# Fitting a small binder to an aromatic, charged sheet

A sheet covered in tyrosines, tryptophans and charged side chains poses a mixed chemical problem: a binder must cover the rings while replacing the water it strips from polar groups. Here that surface belongs to 4-hydroxy-3-methylbut-2-enyl diphosphate reductase from Bacteroidales, and the binder is a helical protein of 70 residues. All structures and binding effects below come from computation, not measurement.

Target sequence: MIKRSYIYLSFIILSLLTGCVEKSGYYDDGQQEIIDNLTKNKGWERSYHMTSYDGRECDVYELWVFKSDATGSRKYVWNYDDGEVSENMGYFRWSFTIPNFKIIYMDSGLYWEIKQLTTDKLHIYETYDDPITVPGKDYREYREYKSLPLSTK

Starting binder: DLDDFDLSQYSPNQRAYFKEMVERIKNLKDPELAEKFLRAVMRALEAGGPSMFQVFFNELEADLDKADRQ

Predicted structure:
Amino acid sequence: MIKRSYIYLSFIILSLLTGCVEKSGYYDDGQQEIIDNLTKNKGWERSYHMTSYDGRECDVYELWVFKSDATGSRKYVWNYDDGEVSENMGYFRWSFTIPNFKIIYMDSGLYWEIKQLTTDKLHIYETYDDPITVPGKDYREYREYKSLPLSTK
Amino acid sequence: DLDDFDLSQYSPNQRAYFKEMVERIKNLKDPELAEKFLRAVMRALEAGGPSMFQVFFNELEADLDKADRQ
């Protein structure tokens, strides 16, 4: 008998096989605009204050980078109220799960449903299940990221 | 102790990441350090729930990386 967690893992793998849009040379203008806005910057930033799991107060900085070769990275920096600084860096591959390019899948098991994407703004709902096939509203978190543009002037 | 924690509100992907983190902690050379990190995982799960999972577990990973260097 298959364990419950293997059933969910099998479902996720099947969703990847059926829902991902592979890179091609034939994007329409709307798809190309989404790719350009997502990938043509130094990254996407978000900052906020939180209480760490260990009870310390800290400021958190997130930087997410999406590259046109379907790779990406994310960095977290914690600046604790006691002066300690911590950092975590992770790497992933990404793809769009549906042809309108509204849902990003990251192979770390994370989905970002795009609410708004411009050159300056990336507003998303973050989930850990495909928002099309599994309505996991308990895991859905709204997040706003700002562009870190290529310009250094 | 981790067997007693209810993970039903976490997604399959979150549970898989949690399992990998626990296996890494159990493989630490120092058993007192491993015990400390297992307690930290429990605290992160209790304090944050599914919504804080990403940030707390990335924080735990940063702390583990520091401990592995010592």

Each step mutates the parent, meaning the best binder so far, and is compared with it. Mutations carry forward only when the step improves predicted binding.

## E59M and L60D

In binder helix 3, E59 hydrogen-bonds to target S52 and Y80, and L60 rests against target Y53. If we make E59M and L60D, do we lose affinity?

Yes, predicted affinity falls sharply, and no reliable binding arrangement emerges. Methionine cannot reproduce glutamate's hydrogen bonds, and aspartate puts charge into a hydrophobic contact, so either could be responsible.

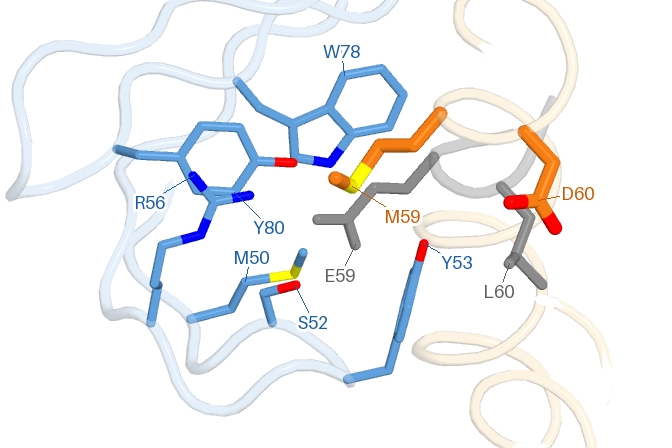
E59M and L60D overlaid on the parent's pose near target S52, Y53 and Y80, with old side chains gray, new ones orange and target residues blue. Dashes in these pictures mark polar contacts in a single prediction; some don't hold up in repeat predictions, and the text doesn't count them.

## S11G and L60I

Binder loop residue S11 lies against target Y139, while L60 meets target Y53. Would S11G and L60I be worth keeping?

No, modelled binding declines. I60 still meets target Y53, but G11 only grazes target D129. A looser loop or the branching of isoleucine within the helix may disturb the fit.

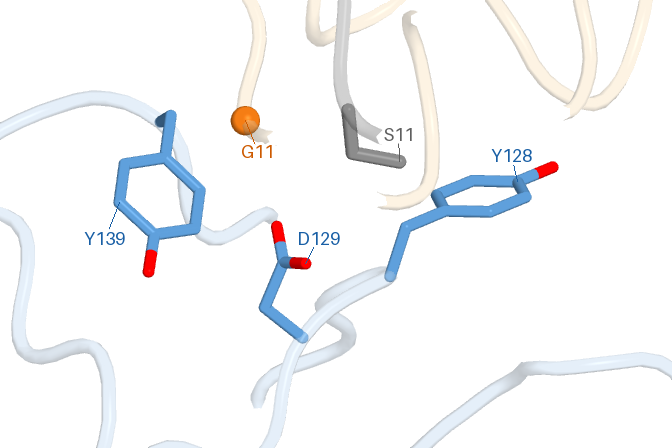
S11G beside target Y128, D129 and Y139.

## P12Y and L60W

P12, in binder helix 1, just brushes target D129, and L60 leans on target Y53. How do P12Y and L60W affect the thermodynamic favourability of binding?

It drops steeply in the prediction. The binder sits differently, and neither new ring holds a lasting target contact. The added bulk may be incompatible with the original arrangement.

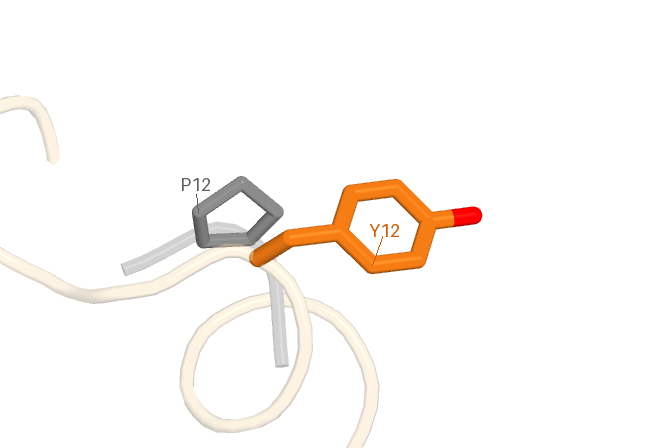
P12Y, with the parent overlaid on the new pose and no target residue near enough to draw.

## Y10R and A44L

Binder loop residue Y10 skims target Y139, and A44 in helix 2 sits against target Y53. Do Y10R and A44L cost affinity?

Yes, computed affinity falls. R10 makes fuller contact with target Y139, but L44 has no stable partner, the binder shifts, and its N13 loses a hydrogen bond to the target Y128 backbone. Leucine may need more room than this spot offers.

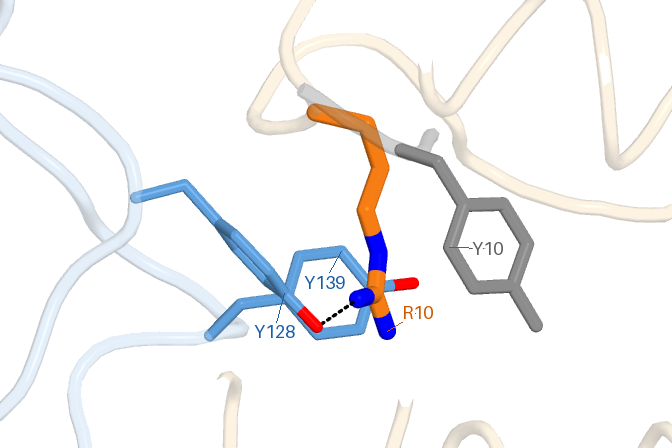
Y10R near target Y128 and Y139.

## Y17R and Q54R

Y17 in binder helix 1 has no persistent target contact, while Q54 in helix 3 hydrogen-bonds to target Y128. If Y17R and Q54R were adopted, would they be worth keeping?

Yes, predicted binding improves, and this becomes the parent. R54 forms salt bridges with target E62 and E126, hydrogen-bonds to target Y76, and lies along target L110 and Y128. Both new arginines sit near target arginines, but pairing with two glutamates plausibly outweighs that repulsion. The contacts point to Q54R, although it is not tested alone.

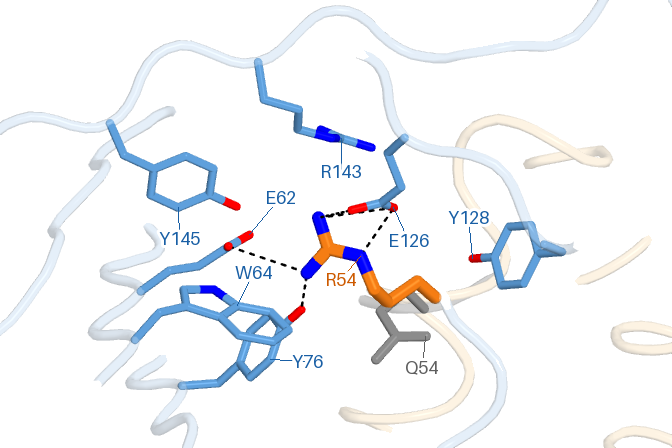
Q54R among target E62, Y76, E126, Y128 and R143.

## N13K and N58A

Binder N13 in helix 1 now lightly touches target G109 and Y128. N58 in helix 3 hydrogen-bonds to target R74 and Y76. What do N13K and N58A do to the favourability of binding?

It goes down in the model. K13 only grazes target Y105 and G109, while A58 contacts target Y76, W78 and N88 without the old hydrogen bonds. Binder R54 also loses its backbone hydrogen bond to target Y128. These losses may matter, but this step cannot separate the two mutations.

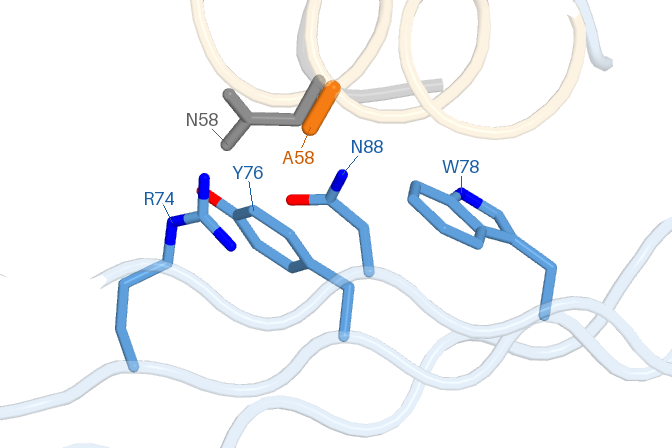
N58A beside target R74, Y76, W78 and N88.

## F37L and V55Q

F37 in binder helix 2 makes no sustained target contact, and V55 in helix 3 rests on target M50. If we make F37L and V55Q, do we lose affinity?

Yes, affinity is expected to fall, even though L37 reaches target Y53 and Q55 adds a hydrogen bond to target Y48. These contacts do not explain the decline, though partly burying a polar amide may cost more than it returns.

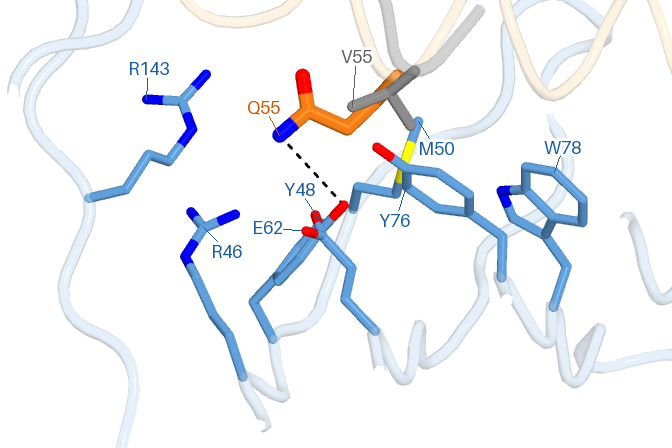
V55Q near target Y48, M50 and Y76.

## S11A and N58A

Binder S11 now lies against target Y128, and N58 hydrogen-bonds to target R74 and Y76. Are S11A and N58A worth adopting?

Yes, computed binding improves, and both join Y17R and Q54R in the parent. A11 stays against target Y128, and A58 fits against target Y76, W78 and N88. Binder N13 gains a hydrogen bond to the target G109 backbone, and binder V55 regains contact with target Y76.

Alanine favors helices and may suit this ring-lined spot. Yet N58A also appears in the unsuccessful pairing with N13K, so the accompanying mutation matters: N13K may hurt, S11A may help, or both.

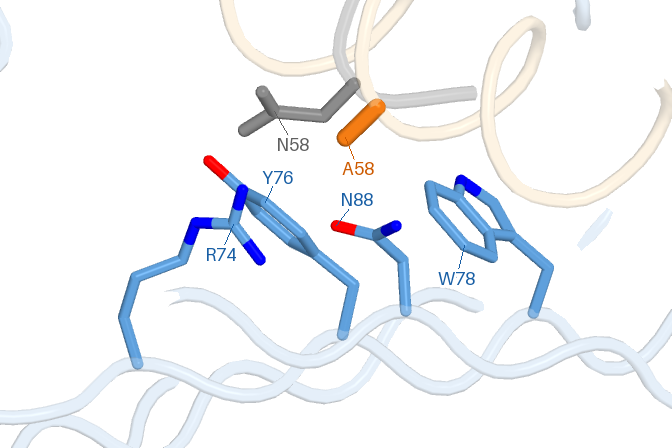
N58A facing target R74, Y76, W78 and N88.

## F56L and D63I

In binder helix 3, F56 covers target M50, S52 and Y53, and D63 hydrogen-bonds to that same tyrosine. How does the favourability of binding respond to F56L and D63I?

It is predicted to fall greatly. L56 scarcely reaches target Y53, and I63 touches it without a hydrogen bond. Losing a broad aromatic surface and a polar partner probably weakens this patch.

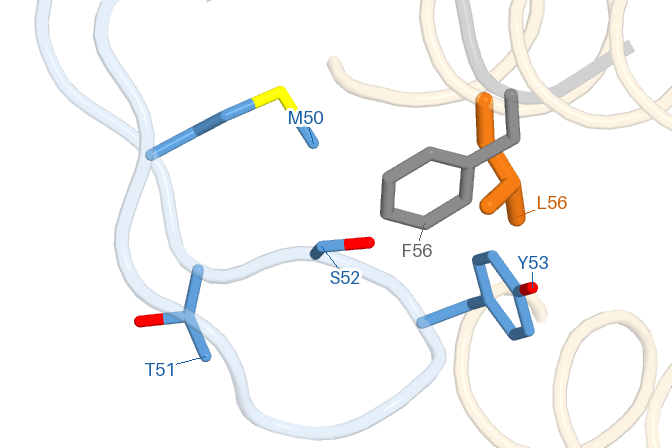
F56L beside target M50, T51, S52 and Y53.

## V55L and F56K

Binder V55 contacts target M50 and Y76, while F56 spans target M50, S52 and Y53. Do we give up affinity with V55L and F56K?

Yes, a great deal in the model. L55 settles against target Y76 and W78, but K56 finds no lasting partner. Neither position now covers target M50, and a charged, flexible lysine seems a poor substitute for the ring.

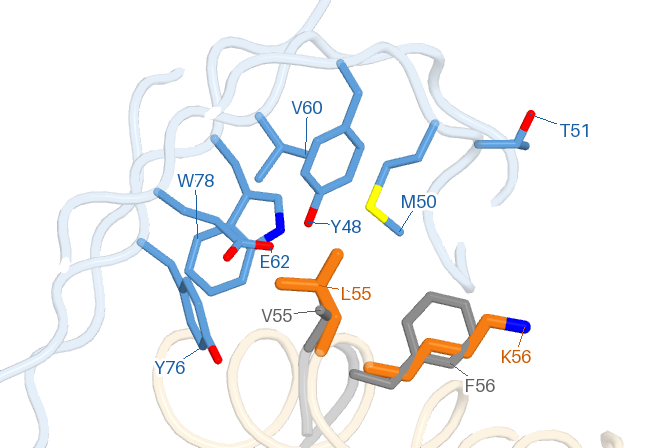
V55L and F56K near target M50, Y76 and W78.

## Q14D and A44V

Q14 in binder helix 1 lies against target Y128, and A44 against target Y53. Would Q14D and A44V earn their place?

No, predicted binding declines severely. Both residues keep their partners, but binder N13 loses its hydrogen bond to target G109, and binder R54 leaves target Y128. New charge or extra bulk may unsettle the surrounding fit.

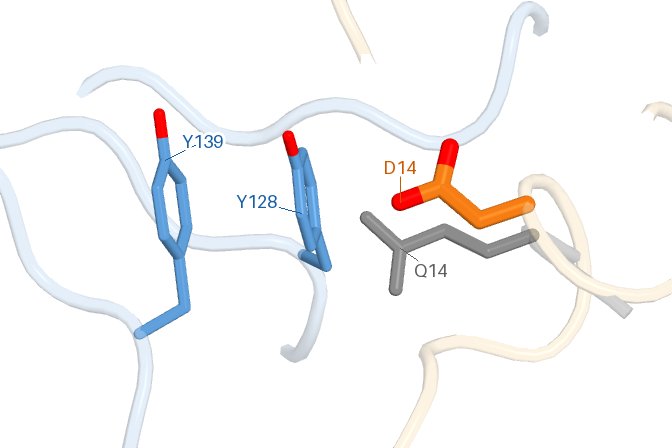
Q14D beside target Y128 and Y139.

## Q14R and A62G

Binder Q14 meets target Y128, while A62 in helix 3 brushes target W78, E87 and N88. How is the favourability of binding affected by Q14R and A62G?

The computed favourability drops sharply. R14 still meets target Y128, but G62 has no regular contact, and binder R54 again loses its packing against that tyrosine. Glycine may loosen the main binding helix, or R14 may crowd its neighbours.

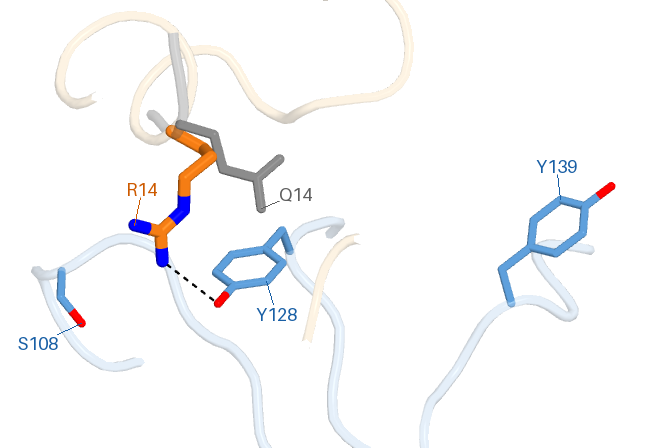
Q14R near target S108, Y128 and Y139.

## A58T and K66L

Binder A58 sits against target Y76, W78 and N88. Farther along helix 3, K66 forms a salt bridge with target E84 and a hydrogen bond with target S86. If we make A58T and K66L, does affinity suffer?

Yes, predicted affinity falls a long way. T58 keeps the same neighbours, while L66 makes no consistent contact. Losing lysine's polar links is a plausible cause, though threonine also suits helices less well than alanine.

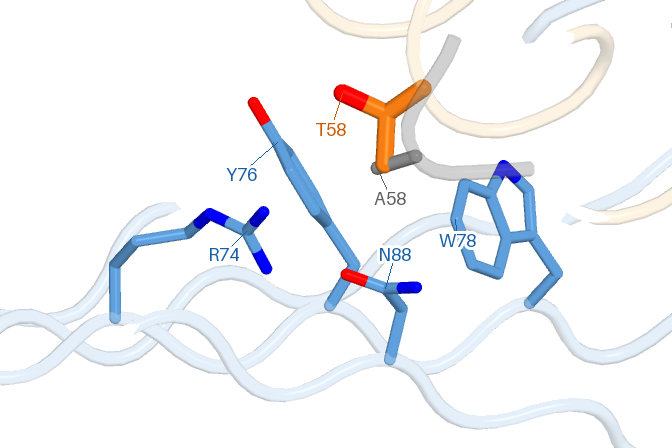
A58T among target R74, Y76, W78 and N88.

## V55F and A58L

Binder V55 touches target M50 and Y76, and A58 touches target Y76, W78 and N88. Would V55F and A58L be worth retaining?

No, modelled binding is much weaker. F55 trades target M50 for Y48, while L58 adds contact with target R74 and a backbone hydrogen bond to target N88. The contacts alone do not explain so large a decline, though two bigger side chains could strain the helix's fit.

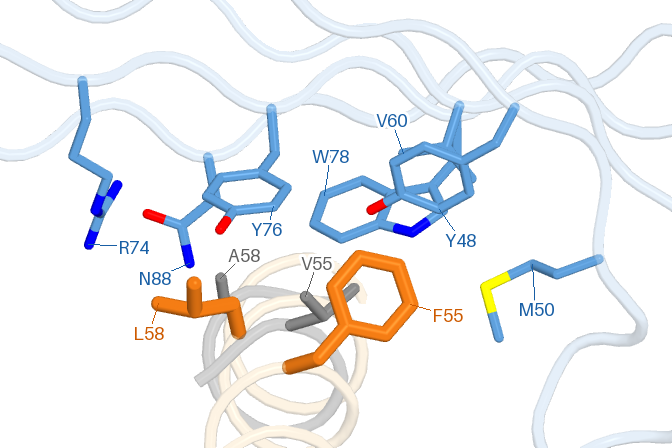
V55F and A58L near target Y48, M50, R74, Y76 and N88.

## V55Y and A62Y

Binder V55 rests on target M50 and Y76, while A62 skims target W78, E87 and N88. What happens to the favourability of binding with V55Y and A62Y?

It is predicted to go down. Y55 hydrogen-bonds to target R46 and E62, and binder Y62 lies against target S86 and E87. However, binder K66 loses its links to target E84 and S86, suggesting that the new contacts displace useful ones.

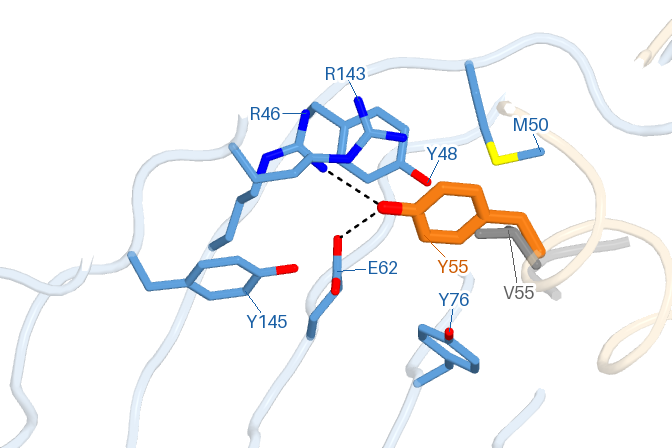
V55Y among target R46, Y48, M50, E62 and Y76.

## S51K and E59F

In binder helix 3, S51 touches target E141, and E59 hydrogen-bonds to target S52 and Y80. Do S51K and E59F lower affinity?

Yes, computed affinity falls steeply. K51 touches target E141 without forming a salt bridge. F59 keeps glutamate's contacts with target Y53, W78 and Y80 but lacks its hydrogen bonds, suggesting that packing alone is insufficient here.

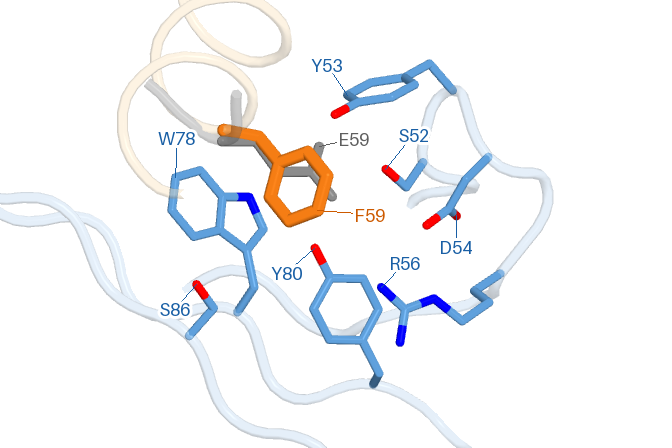
E59F beside target S52, Y53, W78 and Y80.

## R54V and A58Q

Binder R54 bridges target E62 and E126, and A58 nestles against target Y76, W78 and N88. Should R54V and A58Q be kept?

No, predicted binding is far poorer, and the binder cannot be placed with confidence. Valine lacks the reach and charge for those salt bridges, and glutamine may crowd the neighbouring rings.

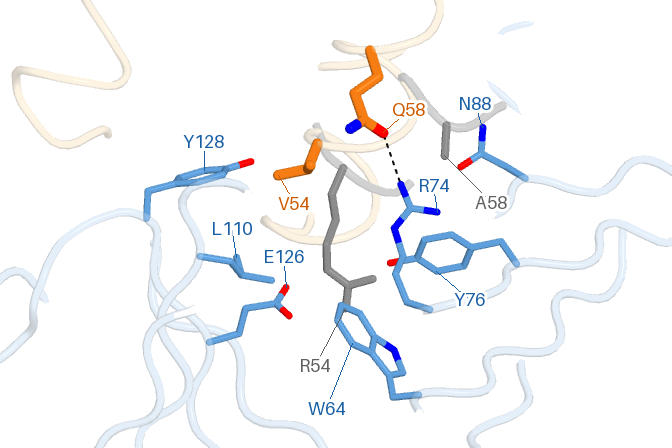
R54V and A58Q near target Y76, N88, E126 and Y128.

## A58G and E59D

Binder A58 contacts target Y76, W78 and N88, while E59 hydrogen-bonds to target S52 and Y80. How do A58G and E59D change the favourability of binding?

It falls heavily in the prediction, with no dependable placement of the binder. Aspartate keeps the charge but may be too short for the hydrogen bonds, while glycine removes packing surface and may destabilize the helix.

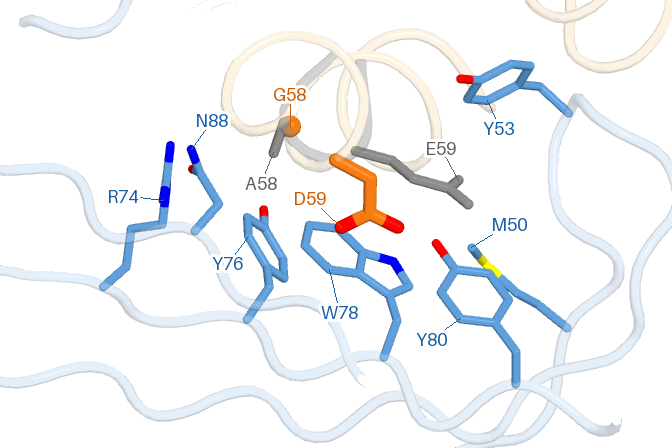
A58G and E59D overlaid on the parent's pose near target Y53, Y76, W78 and Y80.

## What does this target want from a binder?

The best design carries S11A, Y17R, Q54R and N58A. It is predicted to bind far better than the start, with a confidently modelled interface.

Final binder: DLDDFDLSQYAPNQRARFKEMVERIKNLKDPELAEKFLRAVMRALEAGGPSMFRVFFAELEADLDKADRQ

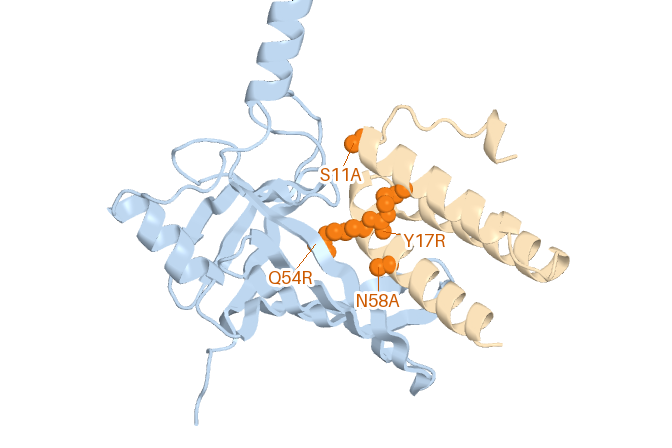
The final complex, with the target pale blue, the binder pale orange and the mutated side chains as orange spheres.

The predictions favor an interface carried by binder helix 3, although paired mutations leave each position's preference an inference. Its polar contacts call for reach and matching chemistry: arginine at 54 for target E62 and E126, glutamate at 59 for target S52 and Y80, aspartate at 63 for target Y53, and lysine at 66 for target E84 and S86.

For packing, they favor compact valine at binder position 55 and alanine at 58 against target Y76, phenylalanine at 56 across target M50 and Y53, and leucine at 60 and alanine at 44 beside target Y53. Binder A11, N13 and Q14 support the edge around target Y128 and G109.

The predictions argue against glycine in helix 3, charge at binder positions 56 and 60, extra bulk at 44, 55 and 58, and shortening or neutralizing the polar anchors. Added contacts alone do not ensure better predicted binding, especially when they displace existing ones.